# Side-chain swaps in an antibody Fv against a PqqD family protein

The target was a PqqD family protein from the Terrabacteria group.

Target sequence: MKIKEGFLLRKMDGMGVVAPVGKASERFNGMATLNETGILLWETMQRETSRQGLIQALLAAYEVSEERAAQDVDAFLHKAREAGLVEE

Starting Fv, with heavy (HC) and light (LC) chains each numbered sequentially: VH: QVQLQESGPGLVKPSETLSVTCTVSGGPILRRGYSWGWIRQPPGKGLEWIGSIDHSGTTYYNPSLKSRVTISVDTSKNQFSLKLSSVTAADTAVYYCARGRLRKDIENPKRRTLYFDHWGQGTLVTVSS VL: DIQMTQSPSTLSASVGDSVTITCRASQSIDDYLAWYQQKPGKAPKLLIYKASKLASGVPSRFSGSGSGTEFTLTISSLQPDDFATYYCQQTWSSPITFGQGTKLEIK

Predicted starting complex, target first:
Amino acid sequence: MKIKEGFLLRKMDGMGVVAPVGKASERFNGMATLNETGILLWETMQRETSRQGLIQALLAAYEVSEERAAQDVDAFLHKAREAGLVEE
Amino acid sequence: QVQLQESGPGLVKPSETLSVTCTVSGGPILRRGYSWGWIRQPPGKGLEWIGSIDHSGTTYYNPSLKSRVTISVDTSKNQFSLKLSSVTAADTAVYYCARGRLRKDIENPKRRTLYFDHWGQGTLVTVSS
Amino acid sequence: DIQMTQSPSTLSASVGDSVTITCRASQSIDDYLAWYQQKPGKAPKLLIYKASKLASGVPSRFSGSGSGTEFTLTISSLQPDDFATYYCQQTWSSPITFGQGTKLEIK
């Protein structure tokens, strides 16, 4: 799974703003905000990856338990799928 | 397994530049979640952190040394190096290179933890006329 | 800079004893503390990170506790291999600083 093409992430002060660009702006007309862990997961999903790959990315960047990392990944994926941003 | 080995001249004259190179085997230097540090230990004394370089190439230096210290990476040789300029007898020490686990605190992400989980065997550098 | 003060400077003990080494920070460092073991002529070895978490391959007779400014390393049932110098290290703020060390000697 990965993030669909056509979205730009801009980082500012520990948060990220994602907006559609190009052809994606014809189908998606909003912006999304990401916290710091969301930015990491978004960047990791710019390439094909798995749920476990996302968990590993959090574990490599943060001092956090695998259980907490899995919860954060699942919450991120849930929101990204609801917004129609994920290519399975 | 990651292994680290220091190399460099064992004797440096006062006012000259001390140079030590760390060769890393068993993994690439520029890997997310890792940082590479230099720590020194004068004979019979404790440990002093000199500085480190993270996976993005950002360097962090001990303020007590920062005007004299340069840390650099050569990715083609999988090496990182320490240069310490204008040395005196007080710079005589065993110089260690080390790999650190670099992690953010998830509840306070401006805070980072750096724990050195792999060390080279150290090389003694003596500053003497 | 955050100063790390260890006590005692030297500790004598016998095989089979349990010992405690203390590390005090000059300001709160939460649990941003590690412990290292160093034998003569060798590099330090990571024992404990995040104040209480055991590093890979370290025997469970080593344990760490504390937060804020007061930290302890406990070694239960001392083995001959445990006679070494021990250092604490804070990672709360730059520069990274170490304690002056505690030498654990055979009685």
């Amino acid at each position: 799974m990965k993030i669909k093409e056509g979205f730009l992430l801009r980082k500012m002060d520990g948060m990220g703003v994602v907006a559609p660009v190009g052809k994606a702006s014809e189908r998606f007309n909003g912006m999304a905000t990401l916290n710091e862990t969301g930015i990491l997961l978004w960047e990791t999903m710019q390439r094909e990856t798995s749920r476990q790959g996302l968990i590993q990315a959090l574990l490599a960047a943060y001092e956090v338990s695998e259980e907490r990392a899995a919860q954060d990944v699942d919450a991120f994926l849930h929101k990204a799928r609801e917004a129609g941003l994920v290519e399975e | 397994q990651v292994q680290l080995q220091e190399s460099g001249p064992g004797l440096v004259k006062p006012s000259e530049t001390l140079s030590v190179t760390c060769t890393v085997s068993g993994g690439p230097i520029l890997r997310r979640g890792y940082s590479w540090g230099w720590i020194r230990q004068p004979p019979g004394k404790g440990l002093e952190w000199i500085g480190s370089i993270d996976h993005s190439g950002t360097t962090y230096y001990n303020p007590s040394l920062k005007s004299r210290v340069t840390i650099s990476v050569d990715t083609s040789k999988n090496q990182f190096s320490l240069k310490l300029s204008s040395v005196t007898a007080a710079d005589t020490a065993v110089y260690y290179c080390a790999r650190g686990r670099l992690r953010k605190d998830i509840e306070n992400p401006k805070r980072r933890t750096l724990y050195f989980d792999h060390w080279g065997q150290g090389t003694l550098v003596t500053v003497s006329s | 800079d955050i100063q790390m003060t260890q006590s005692p400077s030297t500790l004598s003990a016998s095989v089979g004893d349990s010992v405690t080494i203390t590390c005090r920070a000059s300001q709160s460092i939460d649990d941003y503390l590690a412990w290292y073991q160093q034998k003569p002529g060798k590099a330090p070895k990571l024992l404990i990170y995040k104040a209480s978490k055991l590093a890979s391959g370290v025997p469970s007779r080593f344990s760490g506790s504390g937060s804020g400014t007061e930290f302890t390393l406990t070694i239960s049932s001392l083995q001959p291999d445990d006679f070494a110098t021990y250092y604490c290290q804070q990672t709360w703020s730059s520069p990274i600083t170490f304690g002056q060390g505690t030498k654990l000697e055979i009685k």

All structures and binding effects here were computed, and none was measured.

## Step 1: HC p.Gly33Ala + p.Leu102Glu + p.Pro109Leu

HC Gly33 and Leu102 grazed target Ala60, while HC Pro109, in CDR-H3, rested against target Glu36. Predicted affinity fell sharply. No reliable pose emerged; losing proline's rigidity may have hurt, but the three swaps could not be separated.

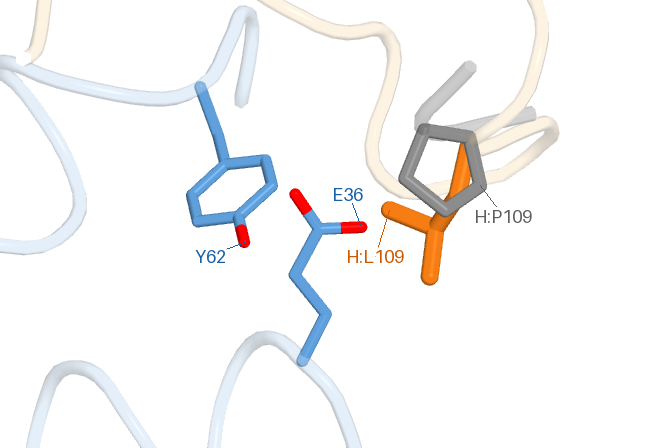
HC p.Pro109Leu beside target Glu36 and Tyr62, with the old side chain gray, the new one orange and target residues blue. Only one of the repeated predictions is pictured each time, with dashes for its possible hydrogen bonds; the discussion ignores those that don't recur across predictions.

## Step 2: HC p.Glu107Val

HC Glu107 lay just within reach of target Arg68. The variant was a poorer predicted binder. Its placement was uncertain, though the acid had plausibly offered a charge attraction that valine could not.

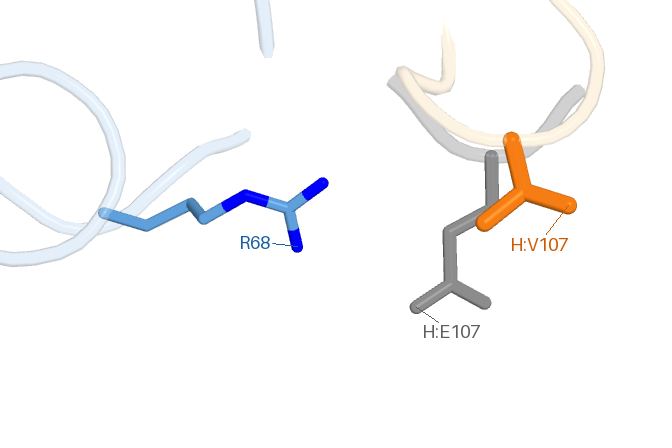
HC p.Glu107Val near target Arg68.

## Step 3: HC p.Ile106Tyr

HC Ile106 nestled among target Thr37, Tyr62, Val64 and Arg68. Predicted affinity rose, and this became the parent sequence. Tyrosine kept those contacts and reached target Asp72, hydrogen-bonding to it. A ring tipped with a hydroxyl apparently suited this partly hydrophobic patch with its polar edge.

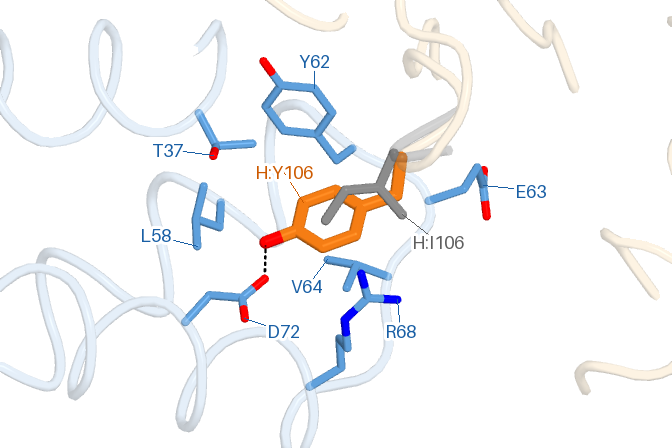
HC p.Ile106Tyr among target Thr37, Tyr62, Val64, Arg68 and Asp72.

## Step 4: HC p.Lys104Tyr

HC Lys104 formed a salt bridge with target Glu36, lay against Tyr62 and made backbone-to-backbone hydrogen bonds with Ala61 and Glu63. The swap lowered predicted affinity. Tyrosine preserved the packing and backbone bonds, so the missing charge pair was the likely cost, even though HC Arg32 gained one with target Glu43.

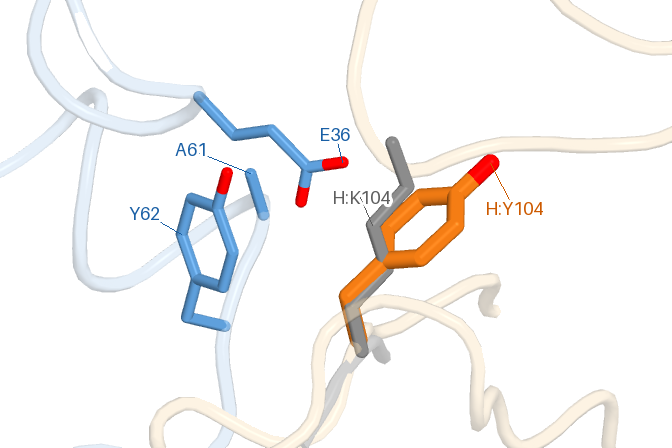
HC p.Lys104Tyr beside target Glu36, Ala61 and Tyr62.

## Step 5: HC p.Tyr106His + LC p.Tyr49Glu

HC Tyr106 spanned the target patch from Tyr62 to Asp72; LC Tyr49, in the framework, had no lasting contact. The result was a much poorer predicted binder, with no dependable pose. Histidine may have been too short and polar, although the framework swap could also have contributed.

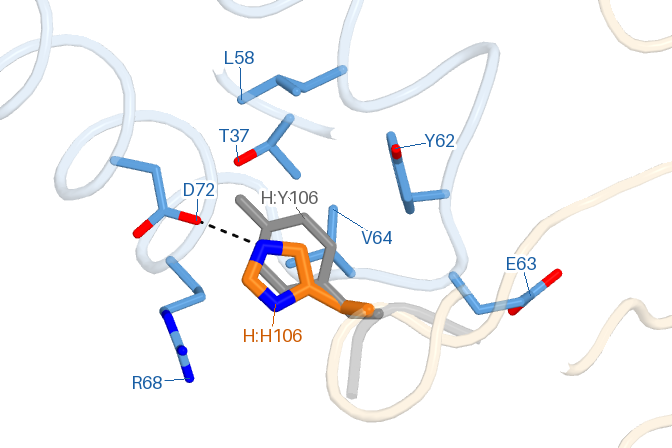
HC p.Tyr106His among target Tyr62, Val64, Arg68 and Asp72.

## Step 6: HC p.Tyr106Ser

Here the tyrosine that covered target Val64 and bonded to Asp72 was replaced alone. Predicted affinity dropped steeply, and the complex could not be modelled with confidence. Serine kept a hydroxyl but presumably lacked both the bulk to pack and the reach to bond.

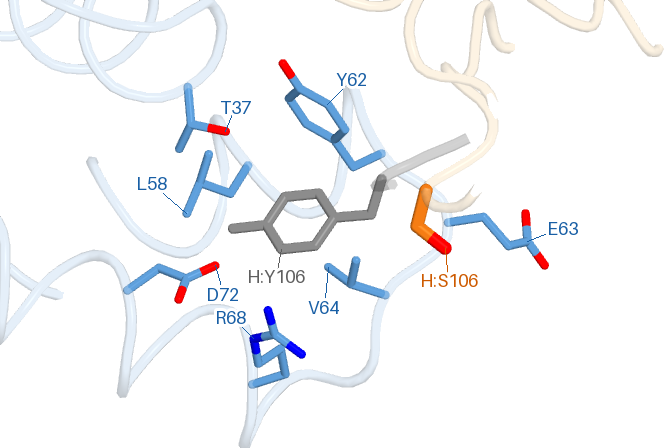
HC p.Tyr106Ser among target Tyr62, Val64, Arg68 and Asp72.

## Step 7: HC p.Arg101Lys + p.Pro109Ile

In the parent sequence, HC Arg101 brushed target Ala60 and HC Pro109 leaned on Glu36. Together the swaps made a far poorer predicted binder. No trustworthy pose explained why, though this was another setback that involved removing the proline.

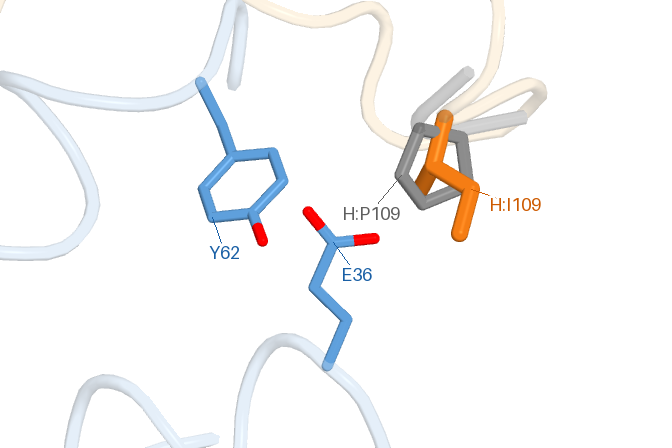
HC p.Pro109Ile beside target Glu36 and Tyr62.

## Step 8: HC p.Arg103Pro + p.Lys104Asp + p.Tyr106Arg

HC Arg103 lay along target Ala61 to Glu63, pairing with the glutamate; HC Lys104 paired with Glu36, and HC Tyr106 bonded to Asp72. Predicted affinity fell heavily. The pose was unresolved, but the swaps removed both salt-bridging bases and risked setting like charges against target Glu36 and Arg68.

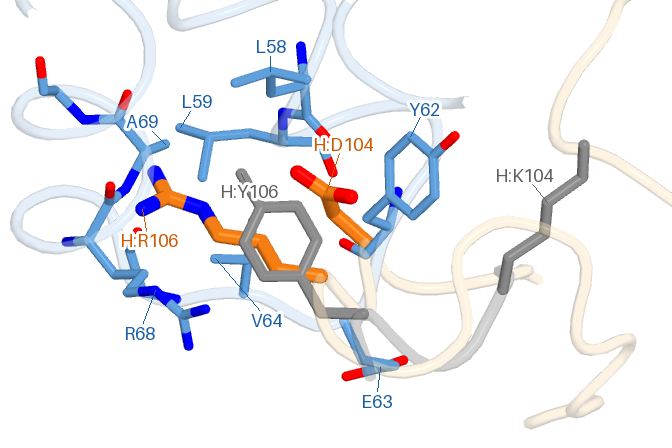
HC p.Lys104Asp + p.Tyr106Arg laid onto the parent's pose, near target Tyr62, Glu63, Val64 and Arg68.

## Step 9: HC p.Arg32Val + p.Asp105Asn

HC Arg32, in CDR-H1, had no stable contact, and HC Asp105 skimmed target Tyr62. This variant was a better predicted binder and took over as the parent sequence.

HC Val32 settled against target Ala60 and Ala61, while HC Asn105 stayed peripheral. HC Arg103 left target Ala61 and bonded to the Tyr62 backbone, HC Pro109 gained packing on Tyr62, and LC Lys50 paired with Glu63. Covering the alanines or shedding a charge near that glutamate could each have helped.

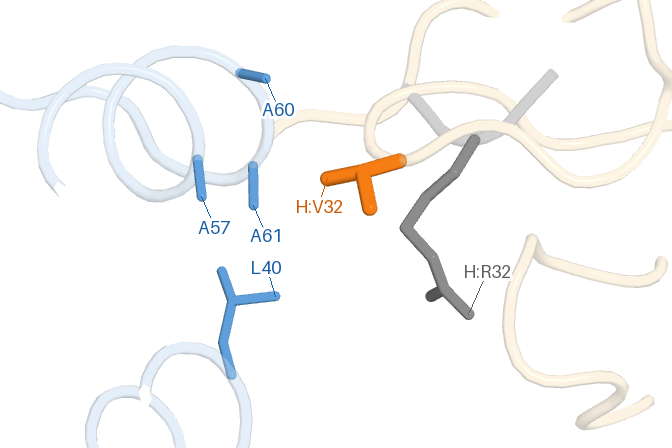
HC p.Arg32Val beside target Leu40, Ala57, Ala60 and Ala61.

## Step 10: HC p.Tyr106Lys

HC Tyr106 still packed across target Thr37, Tyr62, Val64 and Arg68 and bonded to Asp72. With lysine, predicted affinity fell a long way. It made a salt bridge with Asp72 but lost Val64 and put a positive charge near Arg68, and contacts from HC Val32, Arg103 and Pro109 were lost too. The ion pair seemingly could not repay the repulsion and poorer packing.

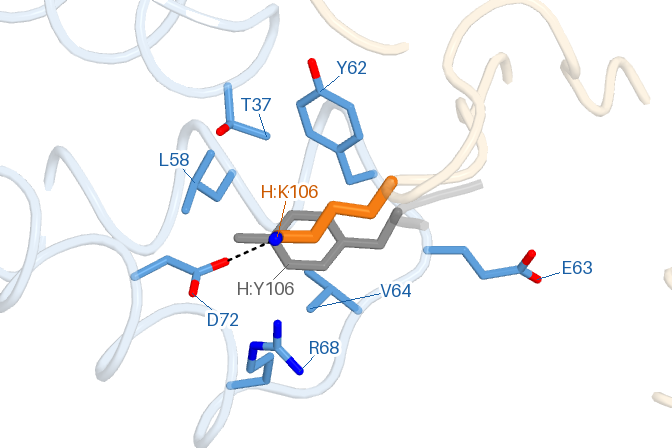
HC p.Tyr106Lys among target Thr37, Tyr62, Val64, Arg68 and Asp72.

## Step 11: HC p.Arg101Trp + p.Asn105Thr + LC p.Tyr32Asp

HC Arg101 now hydrogen-bonded to the backbone of target Ala60; HC Asn105 and LC Tyr32 both grazed Glu63. The combination was a much poorer predicted binder and had no convincing pose. Disrupting that bond or placing an acid near Glu63 might have been responsible.

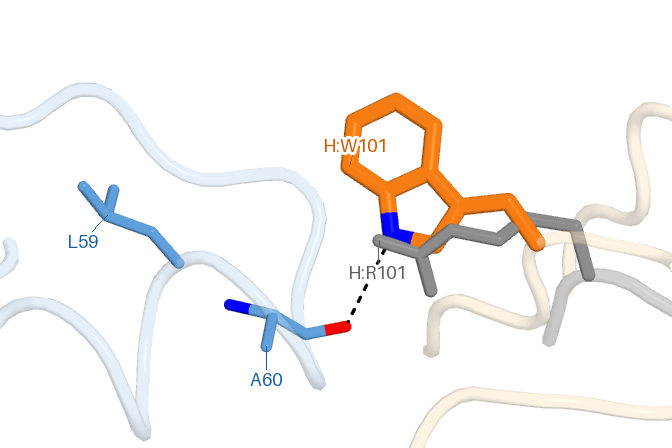
HC p.Arg101Trp beside target Leu59 and Ala60.

## Step 12: LC p.Lys53Asn

LC Lys53, in CDR-L2, had paired with target Glu63 at the start but had no steady partner in the parent sequence. Predicted affinity was essentially unchanged, and the swap was not kept. Asparagine also stayed clear of the target, suggesting that the position now mattered little.

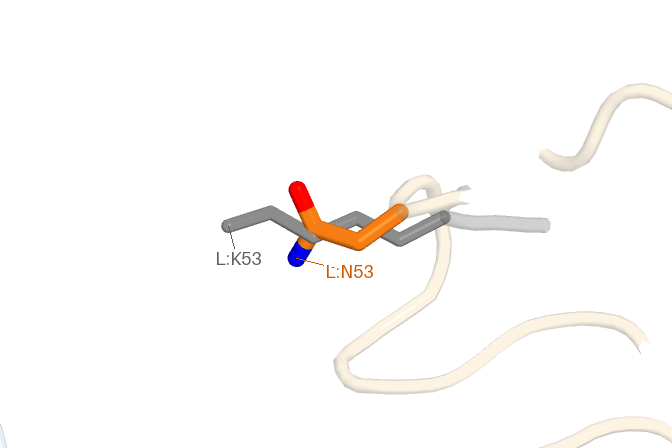
LC p.Lys53Asn, with no target residue close enough to draw.

## Step 13: HC p.Gly33Thr + p.Lys104Ser + p.Pro109Leu

HC Gly33 bordered target Ala60, HC Lys104 held its Glu36 salt bridge and backbone bonds, and HC Pro109 sat against Glu36 and Tyr62. Predicted affinity plunged, leaving no credible pose. Losing the lysine's charge probably contributed, as in step 4, but the other swaps could have added to it.

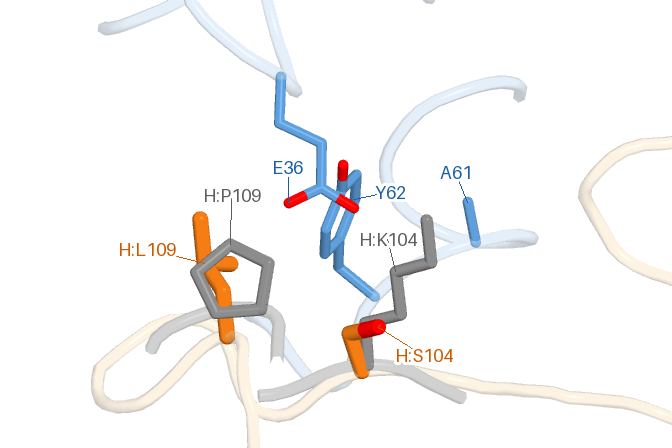
HC p.Lys104Ser + p.Pro109Leu beside target Glu36, Ala61 and Tyr62.

## Step 14: HC p.Arg101Phe + LC p.Tyr32His

HC Arg101 bonded to the target Ala60 backbone, and LC Tyr32 lightly touched Glu63. The pair gave a poorer predicted binder. Neither new residue held a contact, and HC Arg103 moved its backbone bond from target Tyr62 to Ala60. Phenylalanine's lack of a hydrogen-bond donor was one possible cause.

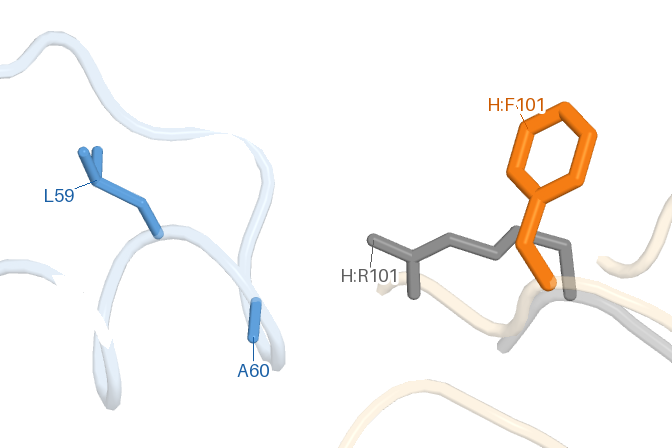
HC p.Arg101Phe beside target Leu59 and Ala60.

## Step 15: HC p.Asn105Tyr

HC Asn105 made only glancing contact with target Tyr62 and Glu63. Predicted affinity nevertheless fell sharply. Tyrosine merely brushed Tyr62, HC Val32 lost target Ala60, and HC Arg103 regained its salt bridge with Glu63. These modest shifts did not explain so large an effect.

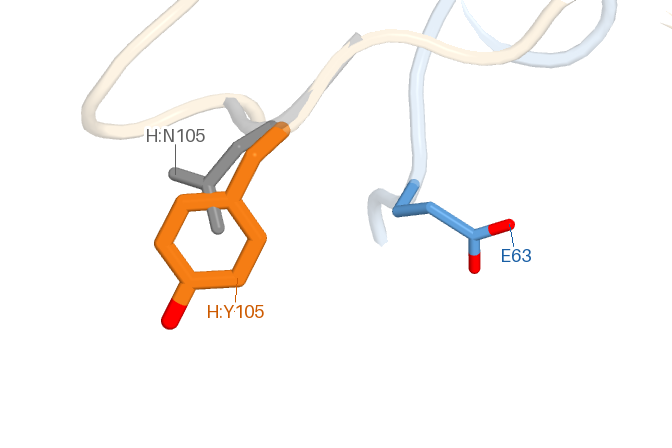
HC p.Asn105Tyr near target Glu63.

## Step 16: HC p.Arg103Leu + p.Glu107Asp + p.Thr113Arg

HC Arg103 bonded to the target Tyr62 backbone and lay on Glu63, HC Glu107 now paired with Arg68, and HC Thr113 just reached Glu63. Predicted affinity rose, making this the new parent sequence.

HC Leu103 packed against target Tyr62 and Glu63, HC Asp107 preserved the Arg68 salt bridge, and HC Arg113 packed and paired with Glu63. Dividing hydrophobic cover and charge pairing between two residues may have helped, though no swap was tested alone.

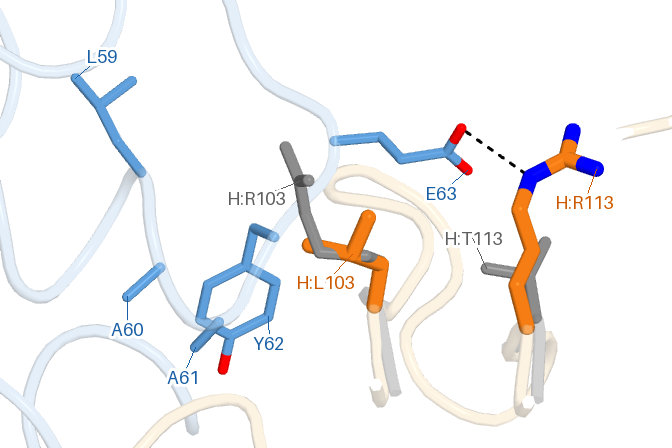
HC p.Arg103Leu + p.Thr113Arg near target Ala61, Tyr62 and Glu63.

## Step 17: HC p.Tyr106Asn + p.Asp107Leu

HC Tyr106 occupied its patch beside target Asp72, and HC Asp107 paired with Arg68. The variant was a far poorer predicted binder. HC Asn106 retained only target Tyr62 and Val64, while HC Leu107 had no steady contact. HC Leu103 gained target Ala61, but HC Pro109 lost Tyr62. Both swaps probably hurt, given steps 2 and 6.

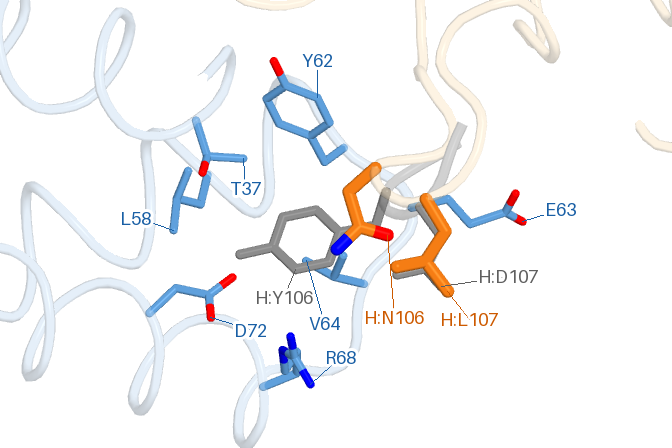
HC p.Tyr106Asn + p.Asp107Leu near target Tyr62, Val64, Arg68 and Asp72.

## The resulting design and the target's preferences

The best design came from step 16 and carried HC p.Arg32Val + p.Arg103Leu + p.Asp105Asn + p.Ile106Tyr + p.Glu107Asp + p.Thr113Arg. It was a far better predicted binder than the start, with a confidently modelled interface.

Final sequence: VH: QVQLQESGPGLVKPSETLSVTCTVSGGPILRVGYSWGWIRQPPGKGLEWIGSIDHSGTTYYNPSLKSRVTISVDTSKNQFSLKLSSVTAADTAVYYCARGRLLKNYDNPKRRRLYFDHWGQGTLVTVSS VL: DIQMTQSPSTLSASVGDSVTITCRASQSIDDYLAWYQQKPGKAPKLLIYKASKLASGVPSRFSGSGSGTEFTLTISSLQPDDFATYYCQQTWSSPITFGQGTKLEIK

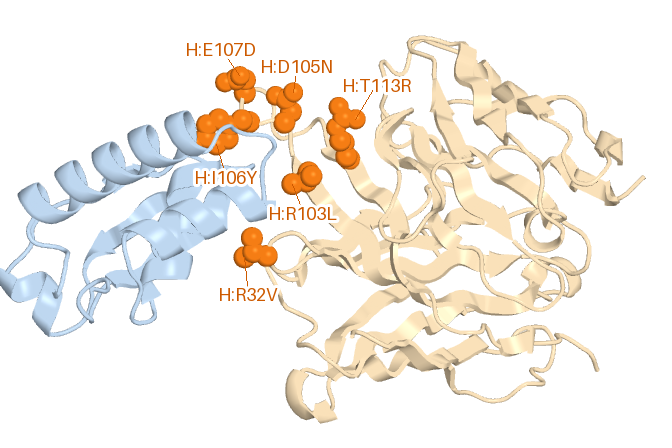
The final complex, with the target pale blue, the binder pale orange and side chains that differ from the start as orange spheres.

The predictions favored a CDR-H3 lying along target Ala60 to Val64. The clearest preference was tyrosine at HC 106, covering target Tyr62 and Val64 while bonding to Asp72. Around it they favored complementary charges: lysine at HC 104 for target Glu36, an acid at HC 107 for Arg68, and, less directly tested, HC Arg113 and LC Lys50 for Glu63.

Support for the rest came from combined swaps: HC Val32 against target Leu40, Ala60 and Ala61, HC Leu103 and Pro109 against Tyr62, and HC Arg101 bonding to the Ala60 backbone. The predictions argued against small polar or positive side chains at HC 106, neutralizing HC 104 or 107, and a bulky tyrosine at HC 105.